# Mutating a minibinder against a Planctomycete-type cytochrome c domain protein

The starting design is a 66-residue minibinder that uses two helices to contact its target, a bacterial Cytochrome C Planctomycete-type domain-containing protein. The target sequence may represent a single domain of that protein.

Target: MRAKAISAAIVLLLAGCEHGTVYRQPADIVFPDSNVSYSRHVEPFLRLTCTFNGCHSSQDPIPLDSYIALFQTPGLVIVGHPEQSRLNQVLDGRLAHPPVFQNRINDNHRRGMATWVREGARNN

Starting design: DAEAELSRKERRAVRLMKKYVREGLQQARRGTISPAQRDHVRAVRRILREYRREVREKRRAARAAQ

This is the structural model for those sequences.
């Protein structure tokens, strides 16, 4: 039982994690071209990219770990205007930021985050 | 407690958003706000209103489950 349970648990964990029930890295998040969801796309992306190591989960640096927190800092998310939003500017490399995530995100992520903001930055 | 801390963080965010909206509306009365700033102030006010509604609905649902 214990030996079989360990082997079965390892296989099940790998299969489950690979099917996206548990996001492990930013590359596991694929944004759709439209109808971007905060809960399914934006929240897990920010969690795996920006807050997973304790950064952006307190007031310094600014919190990114809940929907409402995204709006406590003026200019971070400007609804309908991703190009003017500091969040998108950082992701796009257009605003100075320590390069702690750039190797872990891709163009789908940048476009998806911009699409979410353009669509109204909703808590969906 | 992690859940209690999240609630405190959310209350802080709401407080700062209220301050931003209040100050933005004051600037609008003085004529010192740009159209883009006014639109964003309105968006933050809408988000606050929707958030407060969601909190009320969650409390109502929790009481009904008792």
């Amino acid at each position: 039982m214990r030996a079989k349970a360990i082997s079965a648990a390892i296989v099940l964990l790998l299969a489950g994690c690979e099917h996206g029930t548990v996001y492990r890295q930013p590359a596991d998040i694929v944004f759709p071209d439209s109808n971007v969801s905060y809960s399914r796309h934006v929240e897990p992306f920010l969690r795996l990219t920006c807050t997973f190591n304790g950064c952006h989960s307190s007031q310094d640096p600014i919190p990114l770990d809940s929907y409402i927190a995204l709006f406590q800092t003026p200019g971070l998310v400007i609804v309908g205007h991703p190009e003017q939003s500091r969040l998108n500017q950082v992701l796009d490399g257009r605003l100075a930021h320590p390069p702690v995530f750039q190797n872990r995100i891709n163009d789908n992520h940048r476009r998806g985050m911009a699409t979410w903001v353009r669509e109204g930055a909703r808590n969906n | 407690d992690a859940e209690a801390e999240l609630s405190r963080k959310e209350r802080r965010a709401v407080r700062l958003m209220k301050k931003y909206v209040r100050e933005g509306l004051q600037q609008a009365r003085r004529g010192t706000i740009s159209p883009a700033q006014r639109d964003h102030v309105r968006a933050v006010r809408r988000i606050l209103r929707e958030y407060r509604r969601e909190v009320r609905e969650k409390r109502r649902a929790a009481r009904a489950a008792q």

On binder helix 1, A13, L16 and M17 lie against a target helix bearing I68, F71 and Q72. Binder K9 forms a salt bridge with target D65 and a hydrogen bond to the S57 backbone, R12 hydrogen-bonds to target Q59, and Y20 rests on target P74. On helix 2, binder H40 and A43 meet target loop residues I78 and V79, while I47 and Y51 touch target F71 and I68, respectively.

All structures and outcomes here come from computation, and no affinity has been measured. Each candidate is built from and compared with the current lead, the best design up to that point.

## 1. H40N

With H40N, predicted affinity increases sharply. The original histidine on binder helix 2 only leans against target I78. Asparagine keeps that contact and adds hydrogen bonds to the backbone of target V77 and V79. Loops often leave backbone groups free to pair, and a short amide appears well suited to reach them here. This candidate becomes the current lead.

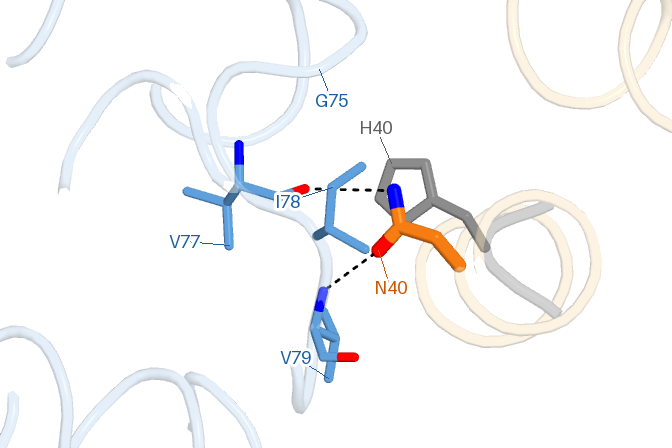
H40N beside target V77, I78 and V79, with the old side chain in gray, the new one in orange and target residues in blue. Only one of the repeated predictions is pictured each time, with dashes for its possible hydrogen bonds; the text follows the consensus of the predictions, so the two can differ.

## 2. K9H/I47W

K9H/I47W is predicted to destabilize the complex severely. In the current lead, binder K9 touches target S58 and pairs with D65, while binder I47 sits against target Y67 and F71. The candidate has no reliable binding geometry. Histidine is shorter than lysine and mostly uncharged, and tryptophan is much larger than isoleucine, so either could be responsible. Neither mutation is kept.

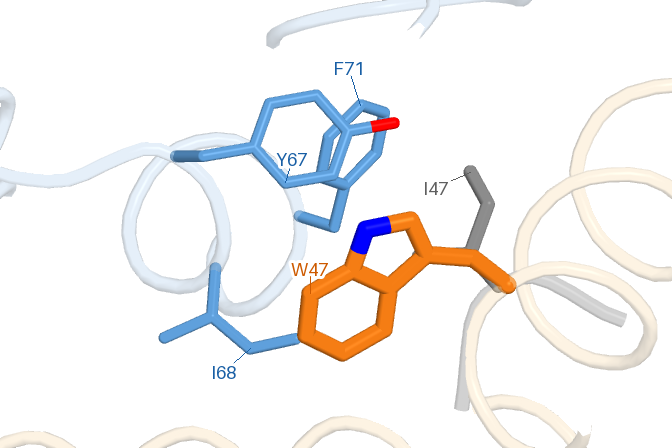
I47W overlaid on the earlier design's pose, with target Y67, I68 and F71.

## 3. A13G/Y20A

Predicted affinity decreases steeply for A13G/Y20A. Both mutations trim binder helix 1, removing the methyl group that meets target I68 and Q72 and the ring that covers target P74. Glycine also tends to weaken helices. The candidate cannot be placed on the target with confidence, and the two effects cannot be separated.

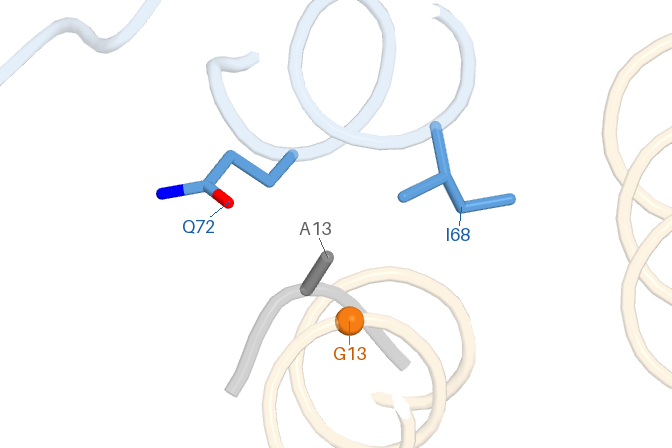
A13G superimposed on the earlier design's pose, next to target I68 and Q72.

## 4. N40S

N40S brings a large decrease in predicted affinity. Serine still touches target I78 and hydrogen-bonds to the V79 backbone, but the bond to V77 disappears, as does the distant contact between binder K9 and target S58. A small hydroxyl seems a poor substitute for the amide's reach and shape, although these modest changes may not explain the whole loss. N40 stays.

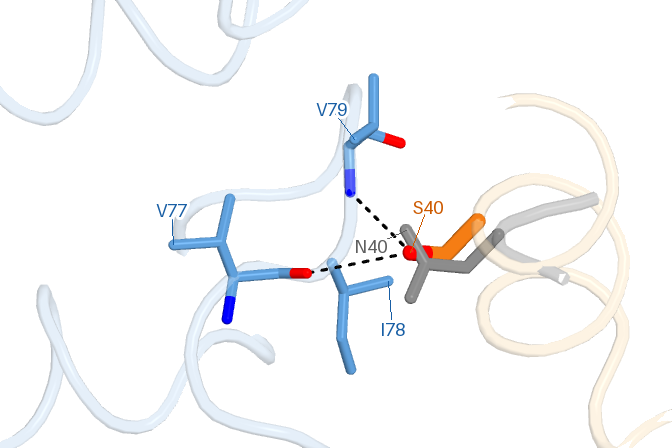
N40S alongside target V77, I78 and V79.

## 5. L16Y/Y20H

L16Y/Y20H is predicted to destabilize the complex. The new side chains on binder helix 1 keep the old partners, with Y16 against target Q72 and H20 against target P74. Binder D39 even gains a hydrogen bond to target H81. The contacts therefore do not explain the decrease. Histidine may cover the proline less well than tyrosine, but position 16 could equally be the cause, and the pair is discarded.

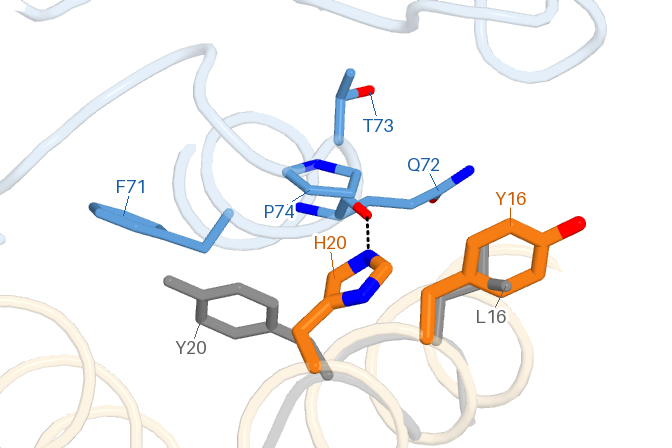
L16Y/Y20H with target F71, Q72, T73 and P74.

## 6. I47W

When I47W is made alone, predicted affinity decreases sharply. The isoleucine on binder helix 2 fits against target Y67 and F71, and the tryptophan variant yields no dependable model of the complex. The indole ring probably cannot be accommodated there. This mutation is enough to account for the loss in candidate 2, which leaves the effect of K9H unknown.

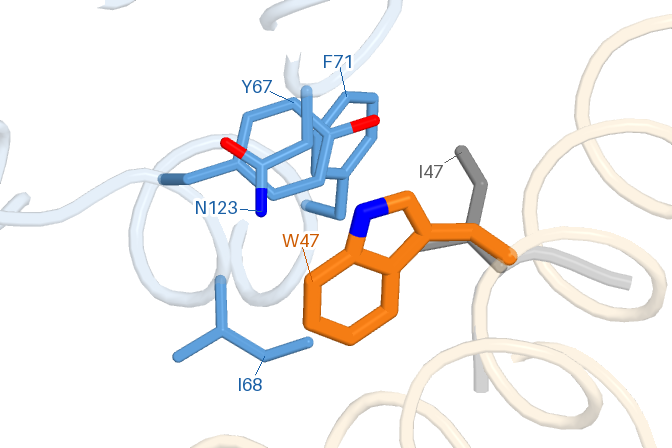
I47W laid onto the earlier design's pose, near target Y67, I68, F71 and N123.

## 7. A13Y

A13Y is predicted to destabilize the complex strongly. Binder A13 lies directly against target I68 and Q72, and with tyrosine in its place the binding mode becomes uncertain. An alanine in contact across an interface often marks a close approach of the two backbones, so a large ring would plausibly force the helices apart.

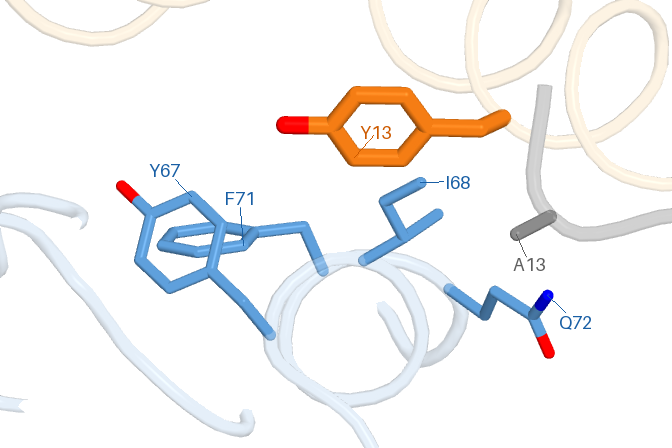
A13Y facing target Y67, I68, F71 and Q72.

## 8. I47L

For I47L, the decrease in predicted affinity is large. Leucine matches isoleucine in size and is similarly hydrophobic, yet the contact with target Y67 and F71 gives way to a complex that cannot be modelled reliably. Isoleucine branches at the β carbon and leucine one atom farther out, which suggests that this site is selective for shape as well as size.

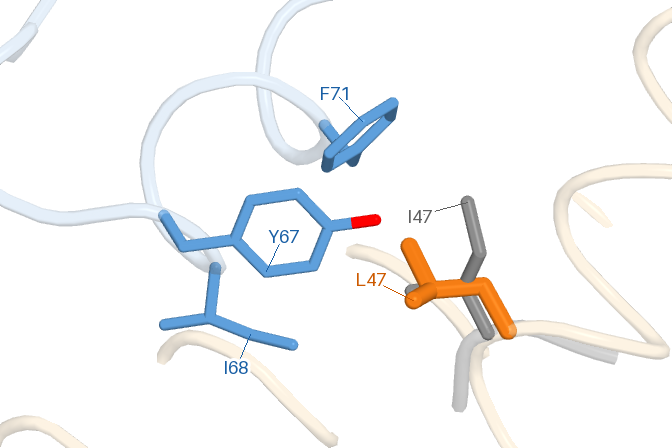
I47L shown on the earlier design's pose, with target Y67, I68 and F71.

## 9. K9Y

Predicted affinity decreases greatly with K9Y. The slender lysine on binder helix 1 runs past target S58 to form its salt bridge with D65, whereas the tyrosine variant finds no convincing position on the target. A rigid ring may fit poorly beside this polar loop. The mutation changes shape and charge together, so it does not show that the salt bridge is required.

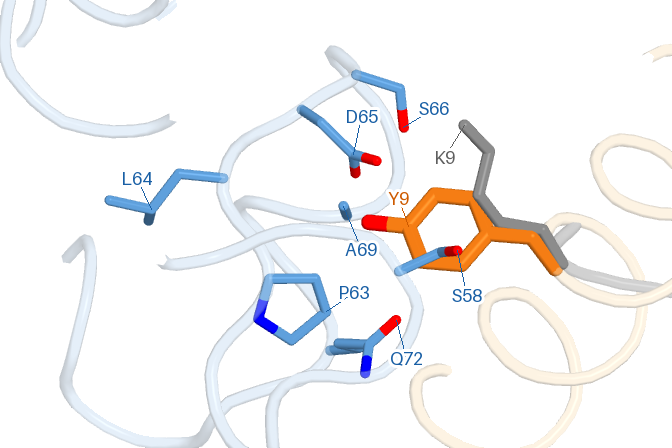
K9Y overlaid on the earlier design's pose, with target residues including S58, D65, S66 and Q72.

## 10. I47M

I47M is predicted to destabilize the complex substantially. Methionine is nonpolar and flexible, but no trustworthy arrangement emerges to replace the isoleucine's contacts with target Y67 and F71. Together with the tryptophan and leucine results, this suggests that binder position 47 depends on a compact, β-branched side chain. The current lead keeps I47.

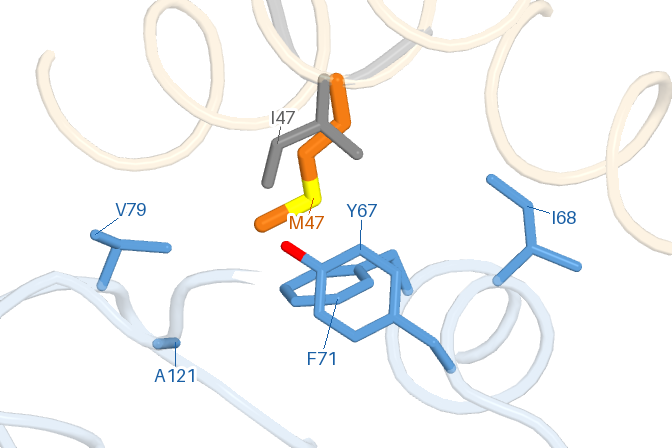
I47M superimposed on the earlier design's pose, among target Y67, I68, F71, V79 and A121.

## 11. A13V

A13V causes a steep decrease in predicted affinity. Valine is only modestly larger than the alanine that touches target I68 and Q72, yet the candidate's placement is no longer well defined. As with tyrosine, crowding is the likely reason. Valine's weaker preference for helices may add to the cost.

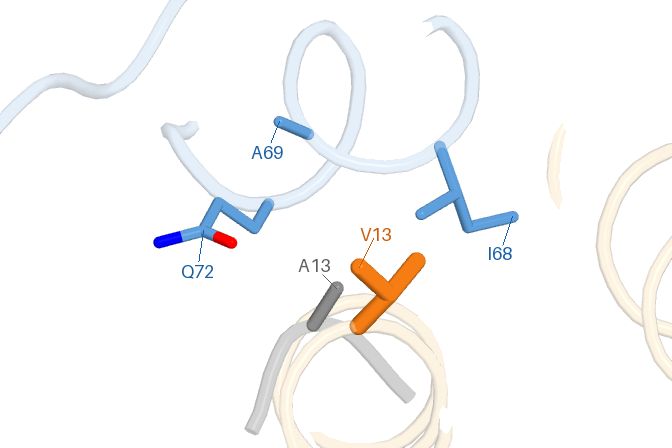
A13V laid onto the earlier design's pose, beside target I68, A69 and Q72.

## 12. R12Y/A36S

With R12Y/A36S, predicted affinity decreases sharply. In the current lead, binder R12 only grazes target S58, D60, P61, P63 and Q72, while binder A36 on helix 2 rests against target H81. The mutations exchange a flexible positive side chain for a ring and make a small nonpolar contact polar. No reliable complex results, and these light contacts do not reveal which change matters.

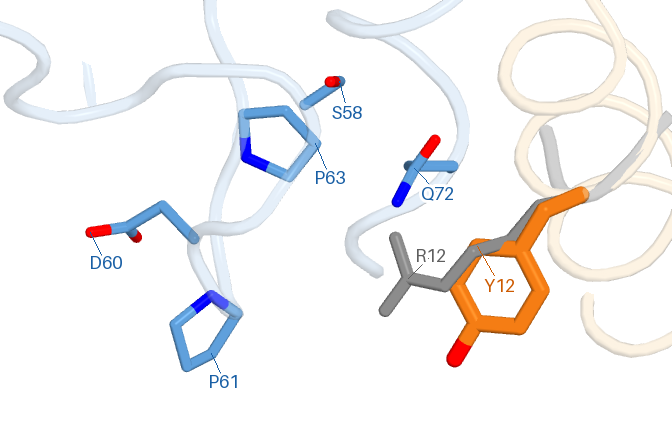
R12Y shown on the earlier design's pose, with target S58, D60, P61, P63 and Q72.

## 13. M17I/Y51F

M17I/Y51F is predicted to stabilize the complex. On binder helix 1, I17 keeps methionine's contacts with target I68 and F71 and also reaches Q72. On helix 2, F51 touches target I68 as tyrosine did, and binder V44 now meets target F71. A less flexible side chain at 17 and the removal of a hydroxyl at 51 could each suit this nonpolar patch, but neither can be credited alone. Both join N40 in the current lead.

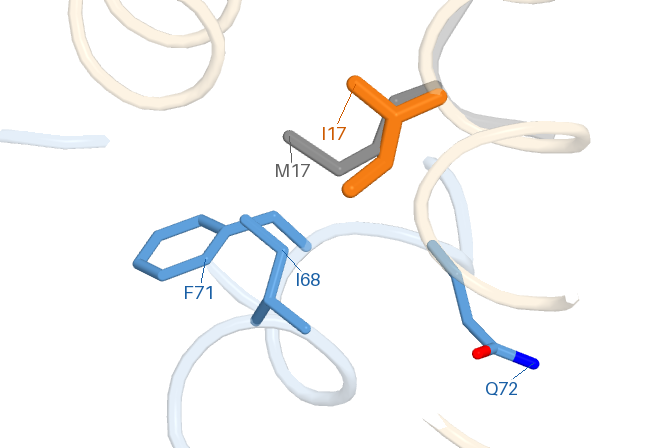
M17I against target I68, F71 and Q72.

## 14. N40I

Predicted affinity decreases heavily for N40I. In the current lead, binder N40 touches target I78 and hydrogen-bonds to the V79 backbone, though the bond to V77 is no longer seen. Isoleucine has no polar side-chain atoms, and the variant cannot be positioned confidently. Despite its hydrophobic side chains, this target loop seems to want a backbone partner, with asparagine fitting better than histidine or serine.

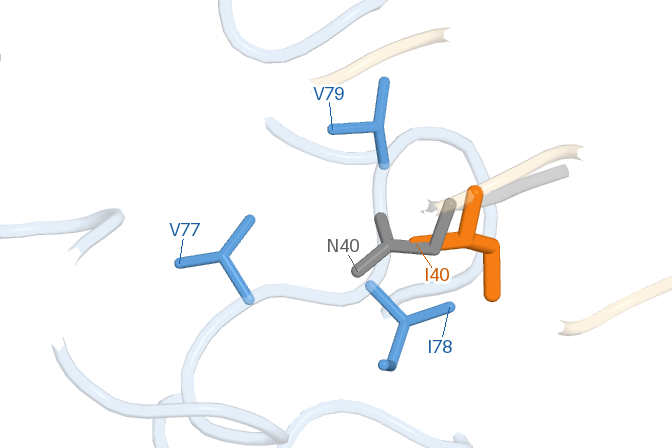
N40I overlaid on the earlier design's pose, next to target V77, I78 and V79.

## 15. K9A/A13L

K9A/A13L is predicted to destabilize the complex severely. Alanine removes the side chain through which binder K9 touches target S58 and forms both a salt bridge and a backbone hydrogen bond with D65. Leucine adds bulk where binder A13 meets target I68 and Q72. The resulting binding mode is unresolved. Crowding at 13 would agree with the valine and tyrosine results, so the loss cannot be assigned to K9A.

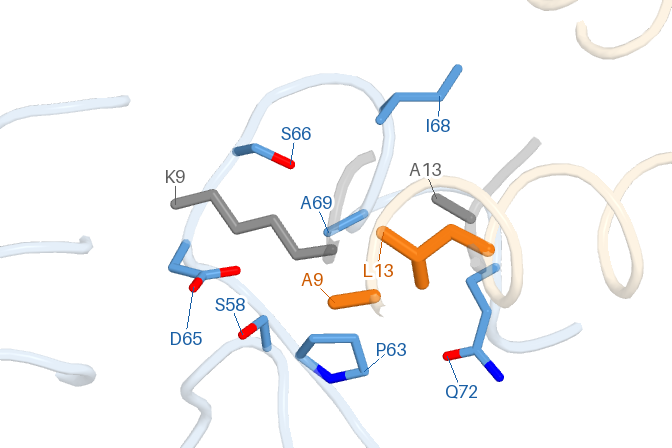
K9A/A13L with target residues including S58, D65, I68 and Q72.

## 16. Y20E

Y20E leads to a decrease in predicted affinity. Glutamate on binder helix 1 still touches target P74, so the partner is unchanged while the chemistry differs. Aromatic faces stack favorably against proline rings, whereas a charged side chain offers less nonpolar surface and is costly to shield from water. That difference probably explains the result, and Y20 is retained.

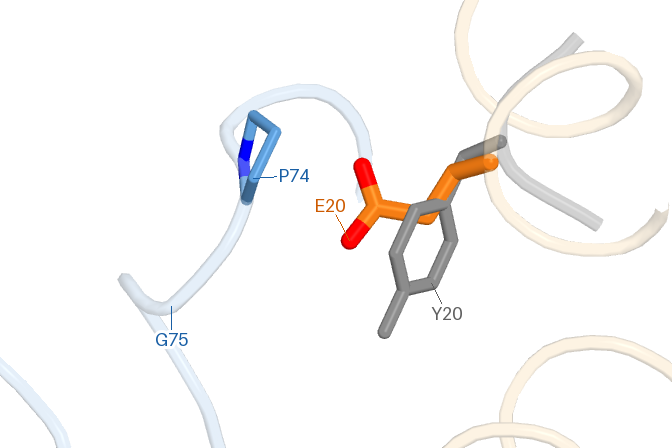
Y20E beside target P74 and G75.

## 17. I17Q

The complex is predicted to be strongly destabilized by I17Q. Binder I17 contacts target I68, F71 and Q72, and the glutamine variant has no dependable placement. Its amide would probably be buried against the nonpolar I68 and F71 without adequate hydrogen bonding. Methionine and isoleucine both support a modelled complex, which points to hydrophobicity as the requirement here.

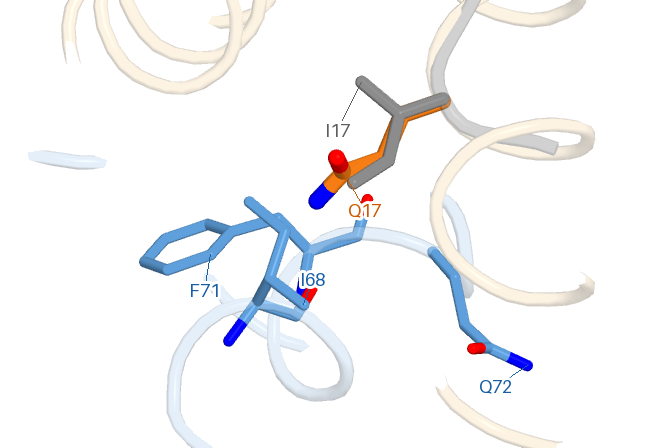
I17Q superimposed on the earlier design's pose, facing target I68, F71 and Q72.

## 18. V44L

With V44L, predicted affinity increases. Both side chains on binder helix 2 touch target F71, but leucine reaches farther and favors helices, so it may fill the space beside the ring better. Elsewhere, binder D39 gains a hydrogen bond to target H81, and binder R46 gains one to the target G120 backbone. R46 also approaches target R122, a potentially repulsive pairing that does not cancel the gain. L44 is carried into the current lead.

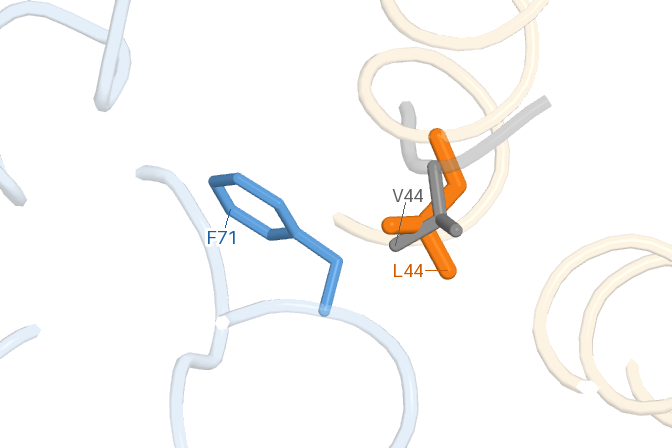
V44L next to target F71.

## 19. K9Q

K9Q leaves predicted affinity essentially unchanged. Glutamine on binder helix 1 keeps the contact with target S58 and trades the D65 salt bridge for hydrogen bonds to target S66 and Q72. The positive charge thus appears dispensable when a flexible polar side chain finds other partners, as tyrosine apparently could not. With no clear gain, the current lead keeps K9.

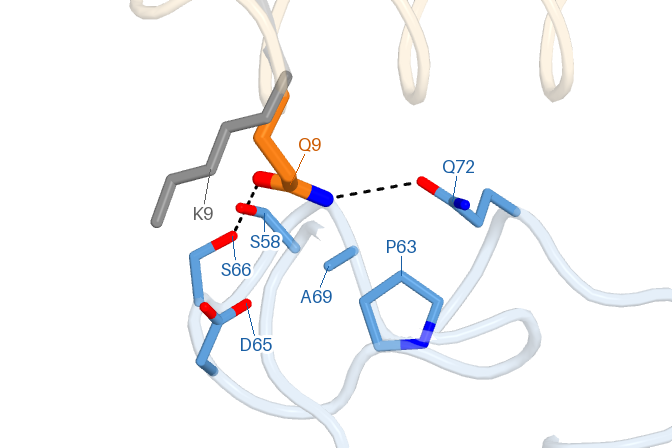
K9Q among target S58, D65, S66 and Q72.

## The final design and what the target favors

The best design overall is candidate 18, which carries M17I/H40N/V44L/Y51F. Its predicted affinity is far higher than that of the starting design, and its interface is modelled with confidence.

Final design: DAEAELSRKERRAVRLIKKYVREGLQQARRGTISPAQRDNVRALRRILREFRREVREKRRAARAAQ

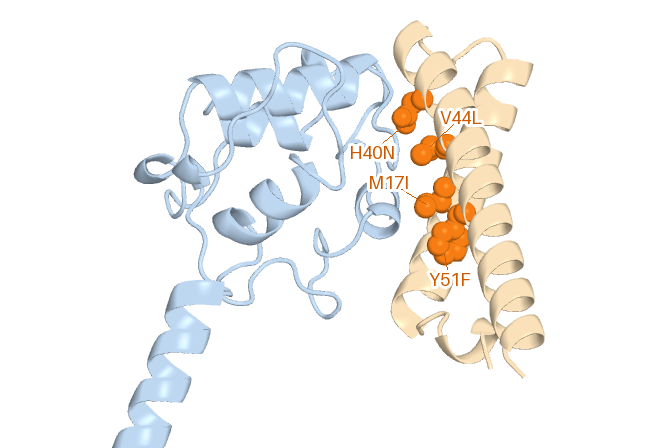
The whole final complex, with the target in pale blue, the binder in pale orange and side chains that differ from the start as orange spheres.

The predictions favor a closely fitted nonpolar core around target Y67, I68 and F71, supplied by binder A13, I17, L44, I47 and F51. Position 13 favors alanine over every larger residue tried, and position 47 favors isoleucine over even leucine or methionine. Position 44 benefits from growing valine into leucine. Position 17 needs a hydrophobic side chain, although the advantage of I17 and F51 is shown only as a pair.

Around this core, the predictions favor asparagine at binder position 40 to hydrogen-bond with the target backbone at V79, and tyrosine over glutamate at position 20 to cover target P74. Position 9 accepts a long, flexible polar residue, either lysine or glutamine. The final model also pairs binder D39, R46, E50 and E54 with target H81, G120, R122 and N123, respectively, but no mutation tests those positions.

The changes to avoid, according to these predictions, are extra bulk at binder position 13, a different shape at 47, a polar group at 17, a negative charge at 20, a bulky ring at 9, and loss of the amide at 40.